# Shaping a helical minibinder against a bacterial dehydrogenase

Let's begin with an arginine. It sits near the end of our target, a bacterial short-chain dehydrogenase/reductase, beside a helical surface rich in methionine and valine. Facing it is an 89-residue minibinder.

The target: MADRRHTERKGFSLGALAAGVGAVVGLKHALRPRYSFQGKTVVITGGSRGLGLVMARMLLKEGARVAICGRDVESLKRAHADLERIGGEVLTLRCDVRDQVQVDAMVGAVHEQWGAVDVLINNAGVIMVGPLESMTLEDFEEAVDVHLWGPLYTTLAVVPDMKAKGEGRIVNVSSMGGKLSIPHLVPYSASKFALVGLSDGLRTELAQDGIRVTTACPSLIRTGSPRNANFKGDHEKEYAWFHVSNSMMGVSMSAERVARKIIEACRRGDAETLVGMPAKLGAVGRALAPNLTARVLDAVNRMLPQDSTPERYKGSQSETPLTRSWLTEMSRRAAERNNENEVSLH

The starting binder: DEELEKELEKAKKEFKKSVKEYKKLIEKSPPKDREDALLVLFLFLFLYKPFVNDEDMPIDGKITFVELLTELVKIFIELLKEKQKKRKK

Structure prediction before any mutation:
Amino acid sequence: MADRRHTERKGFSLGALAAGVGAVVGLKHALRPRYSFQGKTVVITGGSRGLGLVMARMLLKEGARVAICGRDVESLKRAHADLERIGGEVLTLRCDVRDQVQVDAMVGAVHEQWGAVDVLINNAGVIMVGPLESMTLEDFEEAVDVHLWGPLYTTLAVVPDMKAKGEGRIVNVSSMGGKLSIPHLVPYSASKFALVGLSDGLRTELAQDGIRVTTACPSLIRTGSPRNANFKGDHEKEYAWFHVSNSMMGVSMSAERVARKIIEACRRGDAETLVGMPAKLGAVGRALAPNLTARVLDAVNRMLPQDSTPERYKGSQSETPLTRSWLTEMSRRAAERNNENEVSLH
Amino acid sequence: DEELEKELEKAKKEFKKSVKEYKKLIEKSPPKDREDALLVLFLFLFLYKPFVNDEDMPIDGKITFVELLTELVKIFIELLKEKQKKRKK
């Protein structure tokens, strides 16, 4: 009969306790000194072009010693010349991250020159676009070797010194494709999802050693220009939709802004950064409405080109007079409007 | 600035025009293709709204995004037309 005033006076609301803990944690985070890259030894895989090179430039400008590696000697030579113009300490090393022996040799060379690695950025990547029926097991092996095994090998090589110091930073550059599997990108998405899983697990277990691991998921597919990506099936039509989609995702944020967000996430020791609106929308959509997301992706796949020929083509080999003309015009107009998109990617 | 805002509105009009063309193609599609094409239309609109309304994005970035999204719609118009052509065979 007198139920109107039954309030929960006896205990804490779990929500109030959680809010109070969150506020204390937030305040402590805001009061921490800003991490400096000055004098730090940084290793960047896949640093000879694209996002890796942009990050290398930025870290050099902050006073870091920067070692980059990659498989292509000519790209490394151009990247070395680019980085030397900034000044500071640069090391360029040929390394196929799929080969643990080469990874150990690369890290050993950095250690001999500068001592322990303070910051590791796993950015090396490859991509194959085409229907599942065009893919081979070797396509999957290549993607997994580069995106999963490579970061594991580099991590195993640098972690002993980081543990001994009680401090270290590791960034694993995955992708929006590591949060949402996009049709015709199955080897890429599978391996990028695996990297997210590896990165999250390593972060949790290494946090007790003072090692901060950041998973970065940029909206751009970070194997360089779409012209350098690999295509199977009806490679001209595959290139058309992929190039427009990738350009659309990239135009909202320059490579410099993407690199800045990743570097700042690394500085803060963030667990994860979803860079750009497409990555955020994809991750949230999959998390909150997985069945609708799946139906949309099924529909996209059914509308994509279905030719399953197995031959591999570069994006540059997949242009048509029509796609070349409107892609060139769109790139020119974007460069004119968006001065921040003038950063060299070569 | 005012010139960029006018260009953005032009890009939005071209996007809406491409969506109208896509909708007409949906209406002429077999029932099987119609559901898929509607789901893809949902994706185009799901991408469009947050980007156009993003107050932190520069206007010139919005223009380029809308223009590229319009080109993506046109690509899917051609893919859907081609799919319908194959079904006649």

That arginine is the target's Arg337, which forms salt bridges with the binder's Glu7 and Glu67. Throughout, residues numbered above 200 are the target's, and the rest are the binder's. Every structure and binding outcome here is a prediction, with no affinity measurement behind it. We compare each variant with the parent, the best design so far.

## 1. p.Glu35Gln + p.Leu80Glu

Glu35, in helix 2, forms a salt bridge with Arg295, and Leu80, in helix 3, rests on Met303. The binder carrying both mutations is predicted to fall far short of the parent.

No reliable pose emerges. Losing a charge pair could be costly, as could putting a carboxylate against methionine, and we cannot separate the two.

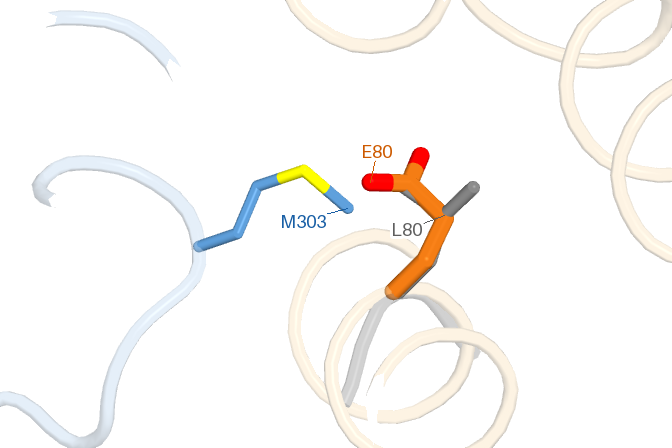
Here p.Leu80Glu sits beside target Met303, with the old side chain gray, the new one orange and target residues blue. Dashes in these pictures mark polar contacts in a single prediction; the text goes by what most predictions agree on, which may be fewer bonds.

## 2. p.Leu43Arg + p.Phe65Glu

Leu43, in helix 2, touches Val296, while Phe65, in helix 3, lies against Met248. In the modelled complex, this pair sharply reduces affinity.

The binder finds no convincing placement. Both mutations bring charge to nonpolar contacts, where shedding water is probably expensive.

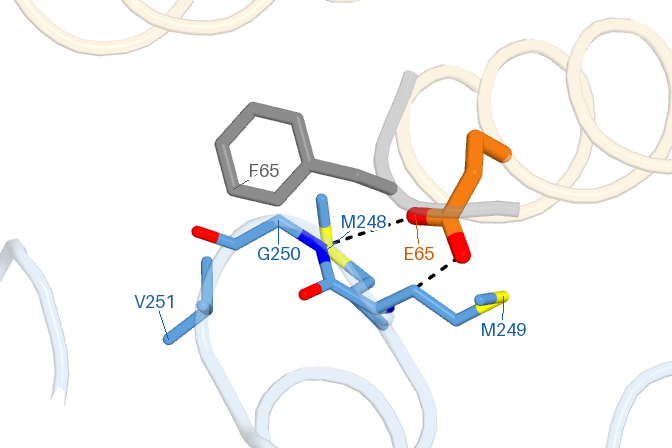
We see p.Phe65Glu near target Met248 and Val251.

## 3. p.Pro58Thr + p.Lys83Asp

Pro58, in a loop, only grazes Arg257. Lys83, in helix 3, hydrogen-bonds to the backbone of Arg302. Under these mutations, predicted affinity drops steeply.

The pose is uncertain. Aspartate cannot donate lysine's hydrogen bond, which may matter, though removing proline could also loosen the loop.

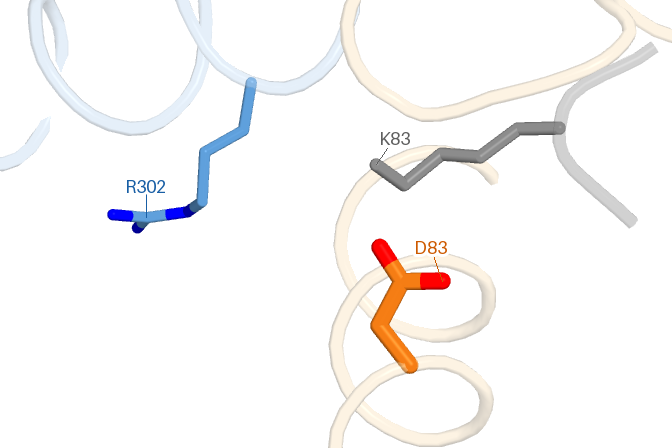
This view shows p.Lys83Asp by target Arg302, with the variant overlaid on the parent's pose.

## 4. p.Val40Ile + p.Leu68Ile

Val40, in helix 2, meets Ala299, Val300 and Met303. Leu68, in helix 3, nestles among Val244, Ser247, Met248, Val251 and Met330. Together the mutations make for a much worse predicted binder.

We get no dependable pose, although both changes look conservative. Isoleucine adds bulk at 40 and a branch near the backbone at 68, and either might spoil a close fit.

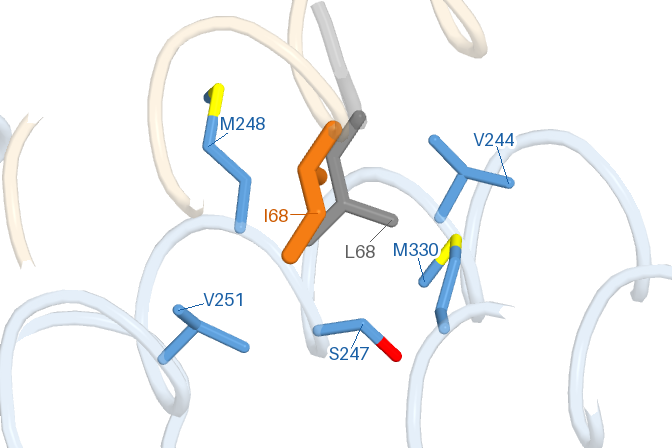
Target Val244, Met248, Val251 and Met330 surround p.Leu68Ile.

## 5. p.Ile75Val + p.Leu80Ile

Ile75, in helix 3, covers Ala240, Trp241 and Val244, and Leu80 contacts Met303. If the binder takes on these mutations, its engagement is expected to be impaired.

Ile80 still reaches Met303, but Val75 keeps only Trp241. The shorter side chain plausibly leaves a gap, and a new salt bridge from Lys86 to Asp307 apparently does not compensate.

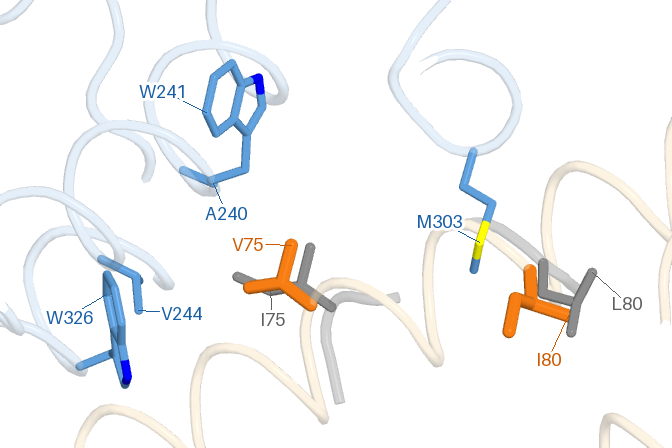
Here are p.Ile75Val + p.Leu80Ile with target Ala240, Trp241, Val244 and Met303.

## 6. p.Glu7Arg + p.Leu68Ile

Glu7, in helix 1, pairs with Arg337, and Leu68 occupies the patch around Met248. Introducing these mutations is predicted to lower binding drastically.

There is no trustworthy pose. Arg7 could repel Arg337. Isoleucine at 68 has now accompanied two large losses, which makes it suspect, but it has not appeared alone.

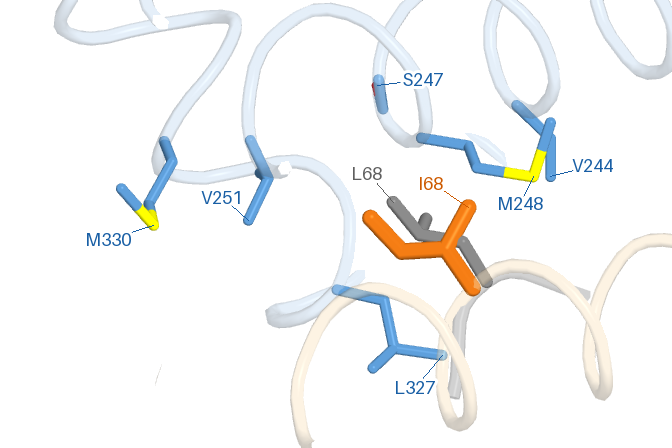
We view p.Leu68Ile among target Val244, Met248, Val251 and Met330.

## 7. p.Leu68Tyr + p.Leu79Phe

We still start from Leu68 in that patch, while Leu79, further along helix 3, touches only Pro305. This variant is predicted to outperform the parent, and it becomes the new parent.

Tyr68 keeps leucine's partners, so the patch seems to accept a ring. Phe79 spreads over Lys237, Trp241, Met303, Leu304 and Pro305, and Leu72 picks up Trp241. Broader packing is a likely explanation, though the two mutations share the credit.

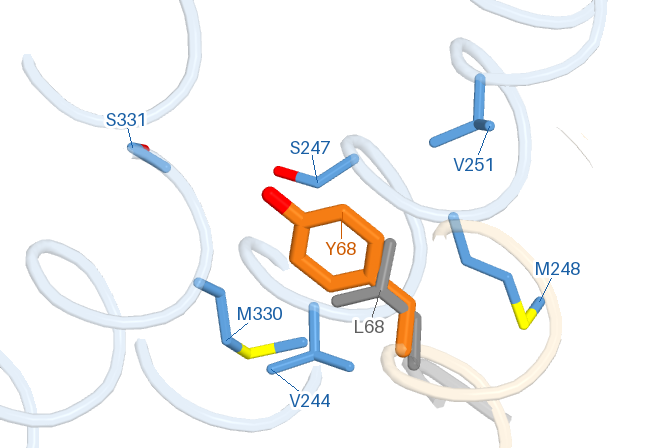
This is p.Leu68Tyr against target Val244, Ser247, Met248, Val251 and Met330.

## 8. p.Leu72Val + p.Phe76Ile

In helix 3, Leu72 contacts Trp241, Val244 and Met248, and Phe76 lies on Met303 and Leu304. The computed effect is a severe reduction in affinity.

No clear pose is found. Both replacements are smaller and branch near the backbone, so they may fail to fill the middle of the interface.

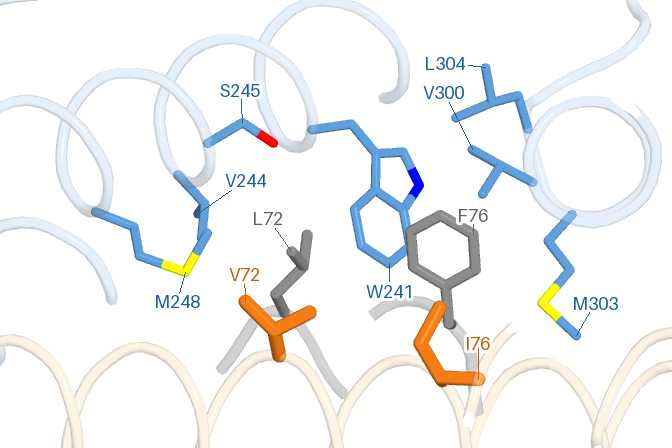
Target Trp241, Val244, Met248, Met303 and Leu304 frame p.Leu72Val + p.Phe76Ile.

## 9. p.Leu39Ile + p.Pro50Met + p.Phe51Gly

All three sit in helix 2. Leu39 touches Arg295, Val296 and Ala299, Pro50 has no lasting contact, and Phe51 meets Ser252, Met277 and Pro278. Predicted affinity moves upward, and we carry all three forward.

Ile39 keeps the same neighbours, and Met50 reaches Met277. Gly51 gives up the ring's contacts, while Leu43 loses Val296 and Phe79 loses Met303. These contacts do not readily explain the gain. Perhaps replacing proline lets the helix settle differently.

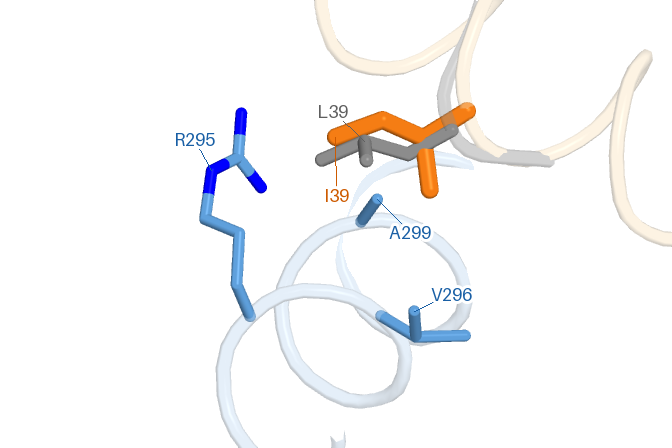
We see p.Leu39Ile beside target Arg295, Val296 and Ala299.

## 10. p.Phe65Tyr + p.Glu71Leu

Phe65 leans on Met248, and Glu71, also in helix 3, lies against Val244 and Trp326. These mutations make for a better predicted binder, which becomes our parent.

Tyr65 extends to Val251 and Ser252, and Leu71 adds Met330. Leucine probably suits these greasy surroundings better than a carboxylate does. Unlike the glutamate we tried at 65, tyrosine preserves the ring, and it may contribute too.

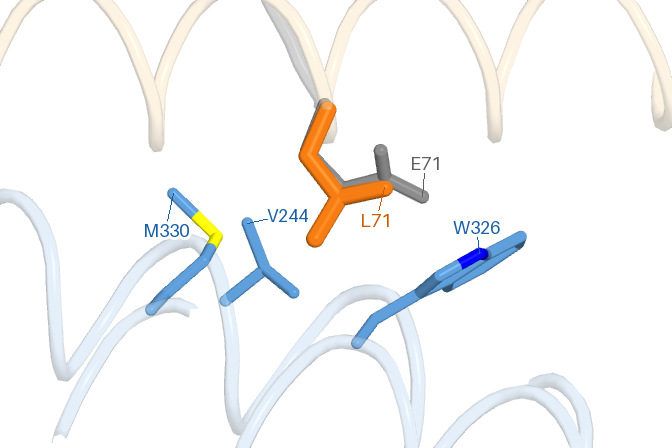
Here p.Glu71Leu faces target Val244, Trp326 and Met330.

## 11. p.Glu3Lys + p.Gly61Gln

Glu3, in helix 1, has no persistent partner, and Gly61, in helix 3, just brushes Val251. With these mutations, predicted engagement is roughly preserved, so the parent stays.

Lys3 forms a salt bridge with Glu340, and Gln61 settles on Val251. However, Met50 loses Pro278, and Met57 and Tyr65 lose Ser252. The gains and losses may cancel.

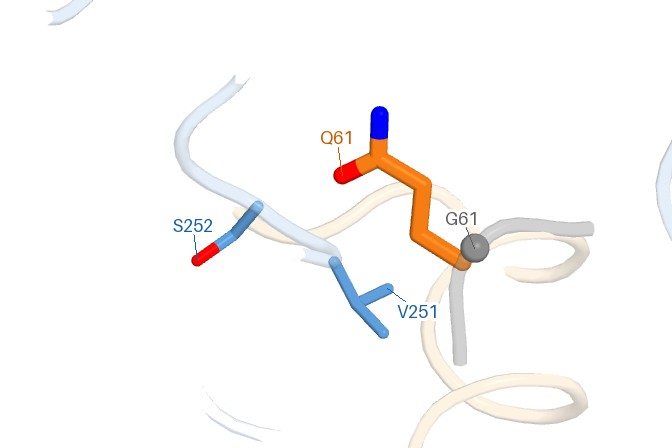
This view places p.Gly61Gln by target Val251 and Ser252.

## 12. p.Leu4Glu + p.Asp60Asn

Leu4, in helix 1, and Asp60, in helix 3, both rest against Arg337. Introducing the pair is expected to leave binding about where it was, and neither is kept.

Glu4 loses the contact, while Asn60 retains it and adds a hydrogen bond to the arginine's backbone. That looks like an even trade.

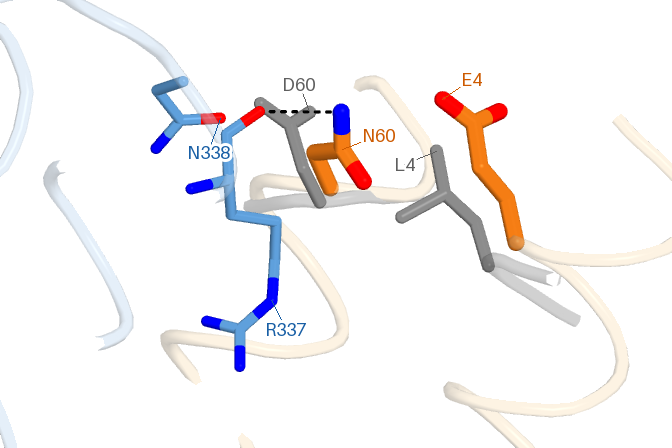
Target Arg337 and Asn338 appear with p.Leu4Glu + p.Asp60Asn.

## 13. p.Asp60Asn + p.Gly61Gln + p.Ile63Thr

Asp60 and Ile63, both in helix 3, flank Arg337, while Gly61 skims Val251. The variant roughly matches the parent in predicted binding and does not replace it.

Asn60 and Thr63 stay on Arg337, suggesting that neutral polar side chains can serve here. Gln61 reaches Val251 and Ser252, but Leu4 leaves Arg337, and Met50 leaves Met277 and Pro278.

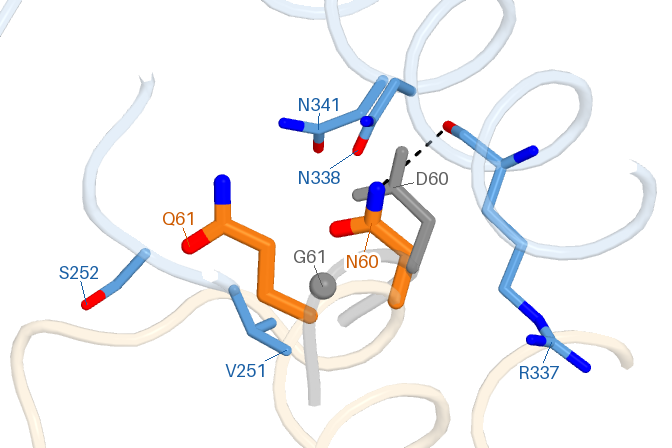
We see p.Asp60Asn + p.Gly61Gln near target Val251, Ser252 and Arg337.

## 14. p.Glu27Gly + p.Gly61Gln + p.Glu78Met

Glu27, in helix 1, and Glu78, in helix 3, make no sustained contact, and Gly61 hardly meets Val251. The set is about neutral for modelled affinity, so we keep the parent.

Gly27 remains out of contact, Gln61 touches Val251, and Met78 finds Trp326. Possibly offsetting this, packing is lost between Glu35 and Arg295, Met50 and Pro278, and Tyr65 and Ser252.

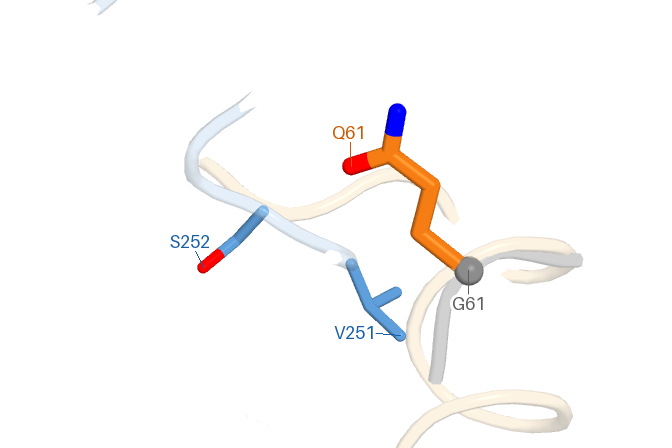
Here p.Gly61Gln lies next to target Val251 and Ser252.

## 15. p.Asp56Glu + p.Gly61Gln

The loop residue Asp56 glances off Arg257, as Gly61 does off Val251. Under these mutations, computed affinity hardly moves, and the parent stands.

Glu56 holds no partner, and Gln61 gains Val251. Met50 loses Pro278, while Met57 and Tyr65 lose Ser252. Every variant with Gln61 has cost Met50 some packing, so the glutamine may be nudging the binder.

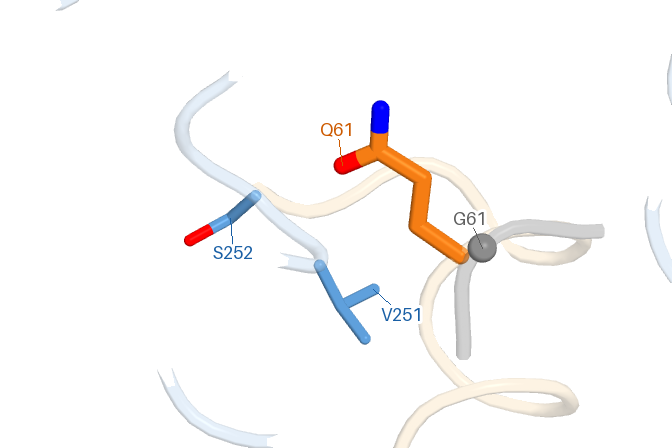
Target Val251 and Ser252 are drawn beside p.Gly61Gln.

## 16. p.Leu71Ser + p.Phe76Leu

Leu71 spans Val244, Trp326 and Met330, and Phe76 covers Met303 and Leu304. This combination makes for a far worse predicted binder, and we discard it.

Ser71 retains only Met330, and Leu76 only Met303. Ala37 and Val40 also lose Met303, and Met50 loses Pro278. Shrinking these side chains probably hollows out the hydrophobic contact. Both variants lacking Phe76 fare badly, though each carries a second mutation.

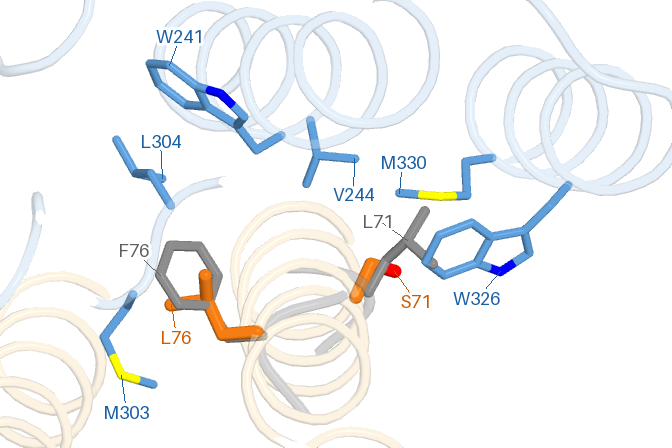
This is p.Leu71Ser + p.Phe76Leu among target Val244, Met303, Leu304, Trp326 and Met330.

## 17. p.Lys32Gln + p.Asp60Asn + p.Glu78Met

Lys32, in helix 2, and Glu78 have no regular partners, while Asp60 contacts Arg337. With these mutations, engagement is predicted to be essentially preserved, and the parent remains.

Gln32 stays out of contact, Asn60 keeps Arg337 and hydrogen-bonds to Asn338, and Met78 reaches Trp326. Val40 loses Ala299. The additions at the rim seem to offer little net benefit.

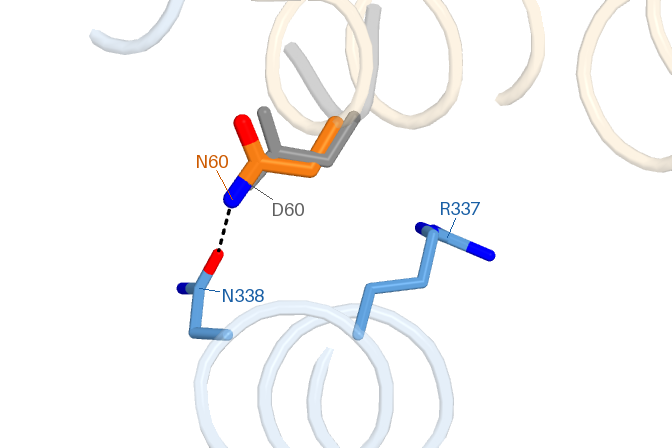
We see p.Asp60Asn with target Arg337 and Asn338.

## What this target wants

The best design is variant 10, carrying p.Leu39Ile + p.Pro50Met + p.Phe51Gly + p.Phe65Tyr + p.Leu68Tyr + p.Glu71Leu + p.Leu79Phe. It is predicted to bind far better than the starting design, with a confidently modelled interface.

Its sequence: DEELEKELEKAKKEFKKSVKEYKKLIEKSPPKDREDALIVLFLFLFLYKMGVNDEDMPIDGKITYVEYLTLLVKIFIEFLKEKQKKRKK

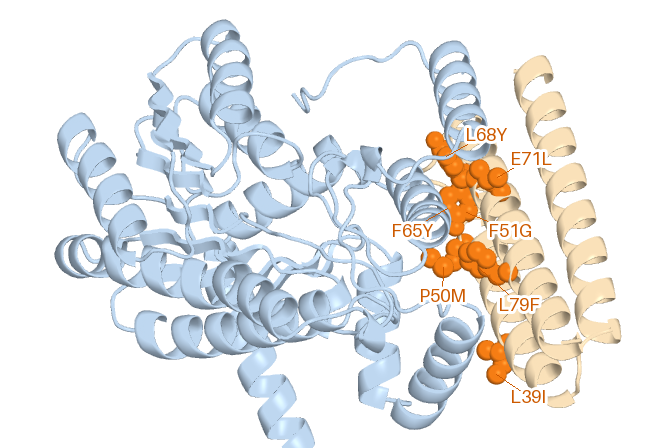
The whole final complex shows the target in pale blue and the binder in pale orange, with side chains changed from the start as orange spheres.

The predictions favor a full hydrophobic face on helix 3. That means aromatic rings at 65 and 68 over Met248 and Val251, and sizeable aliphatic side chains at 71, 72 and 75 around Trp241, Val244 and Trp326. Phe76, Phe79 and Leu80 cover the stretch from Met303 to Pro305. Helix 2 adds Ile39 and Val40 around Ala299, and Met50 against Met277, Pro278 and Leu281.

Around this core, the favored design keeps complementary charges: Glu7 and Glu67 at Arg337, Glu35 and Asp36 at Arg295, and Glu82 at Lys237. Lys83 supplies a hydrogen bond to the backbone of Arg302.

Because the mutations came in groups, our cautions are inferences. The predictions argue against charge at nonpolar contacts, reversed charges at 7 or 83, isoleucine at 68, and smaller side chains at 71, 72, 75 or 76. Extra contacts from 3, 60, 61 or 78 bring no clear predicted gain. What the models favor most is a well-filled hydrophobic core with its charged border intact.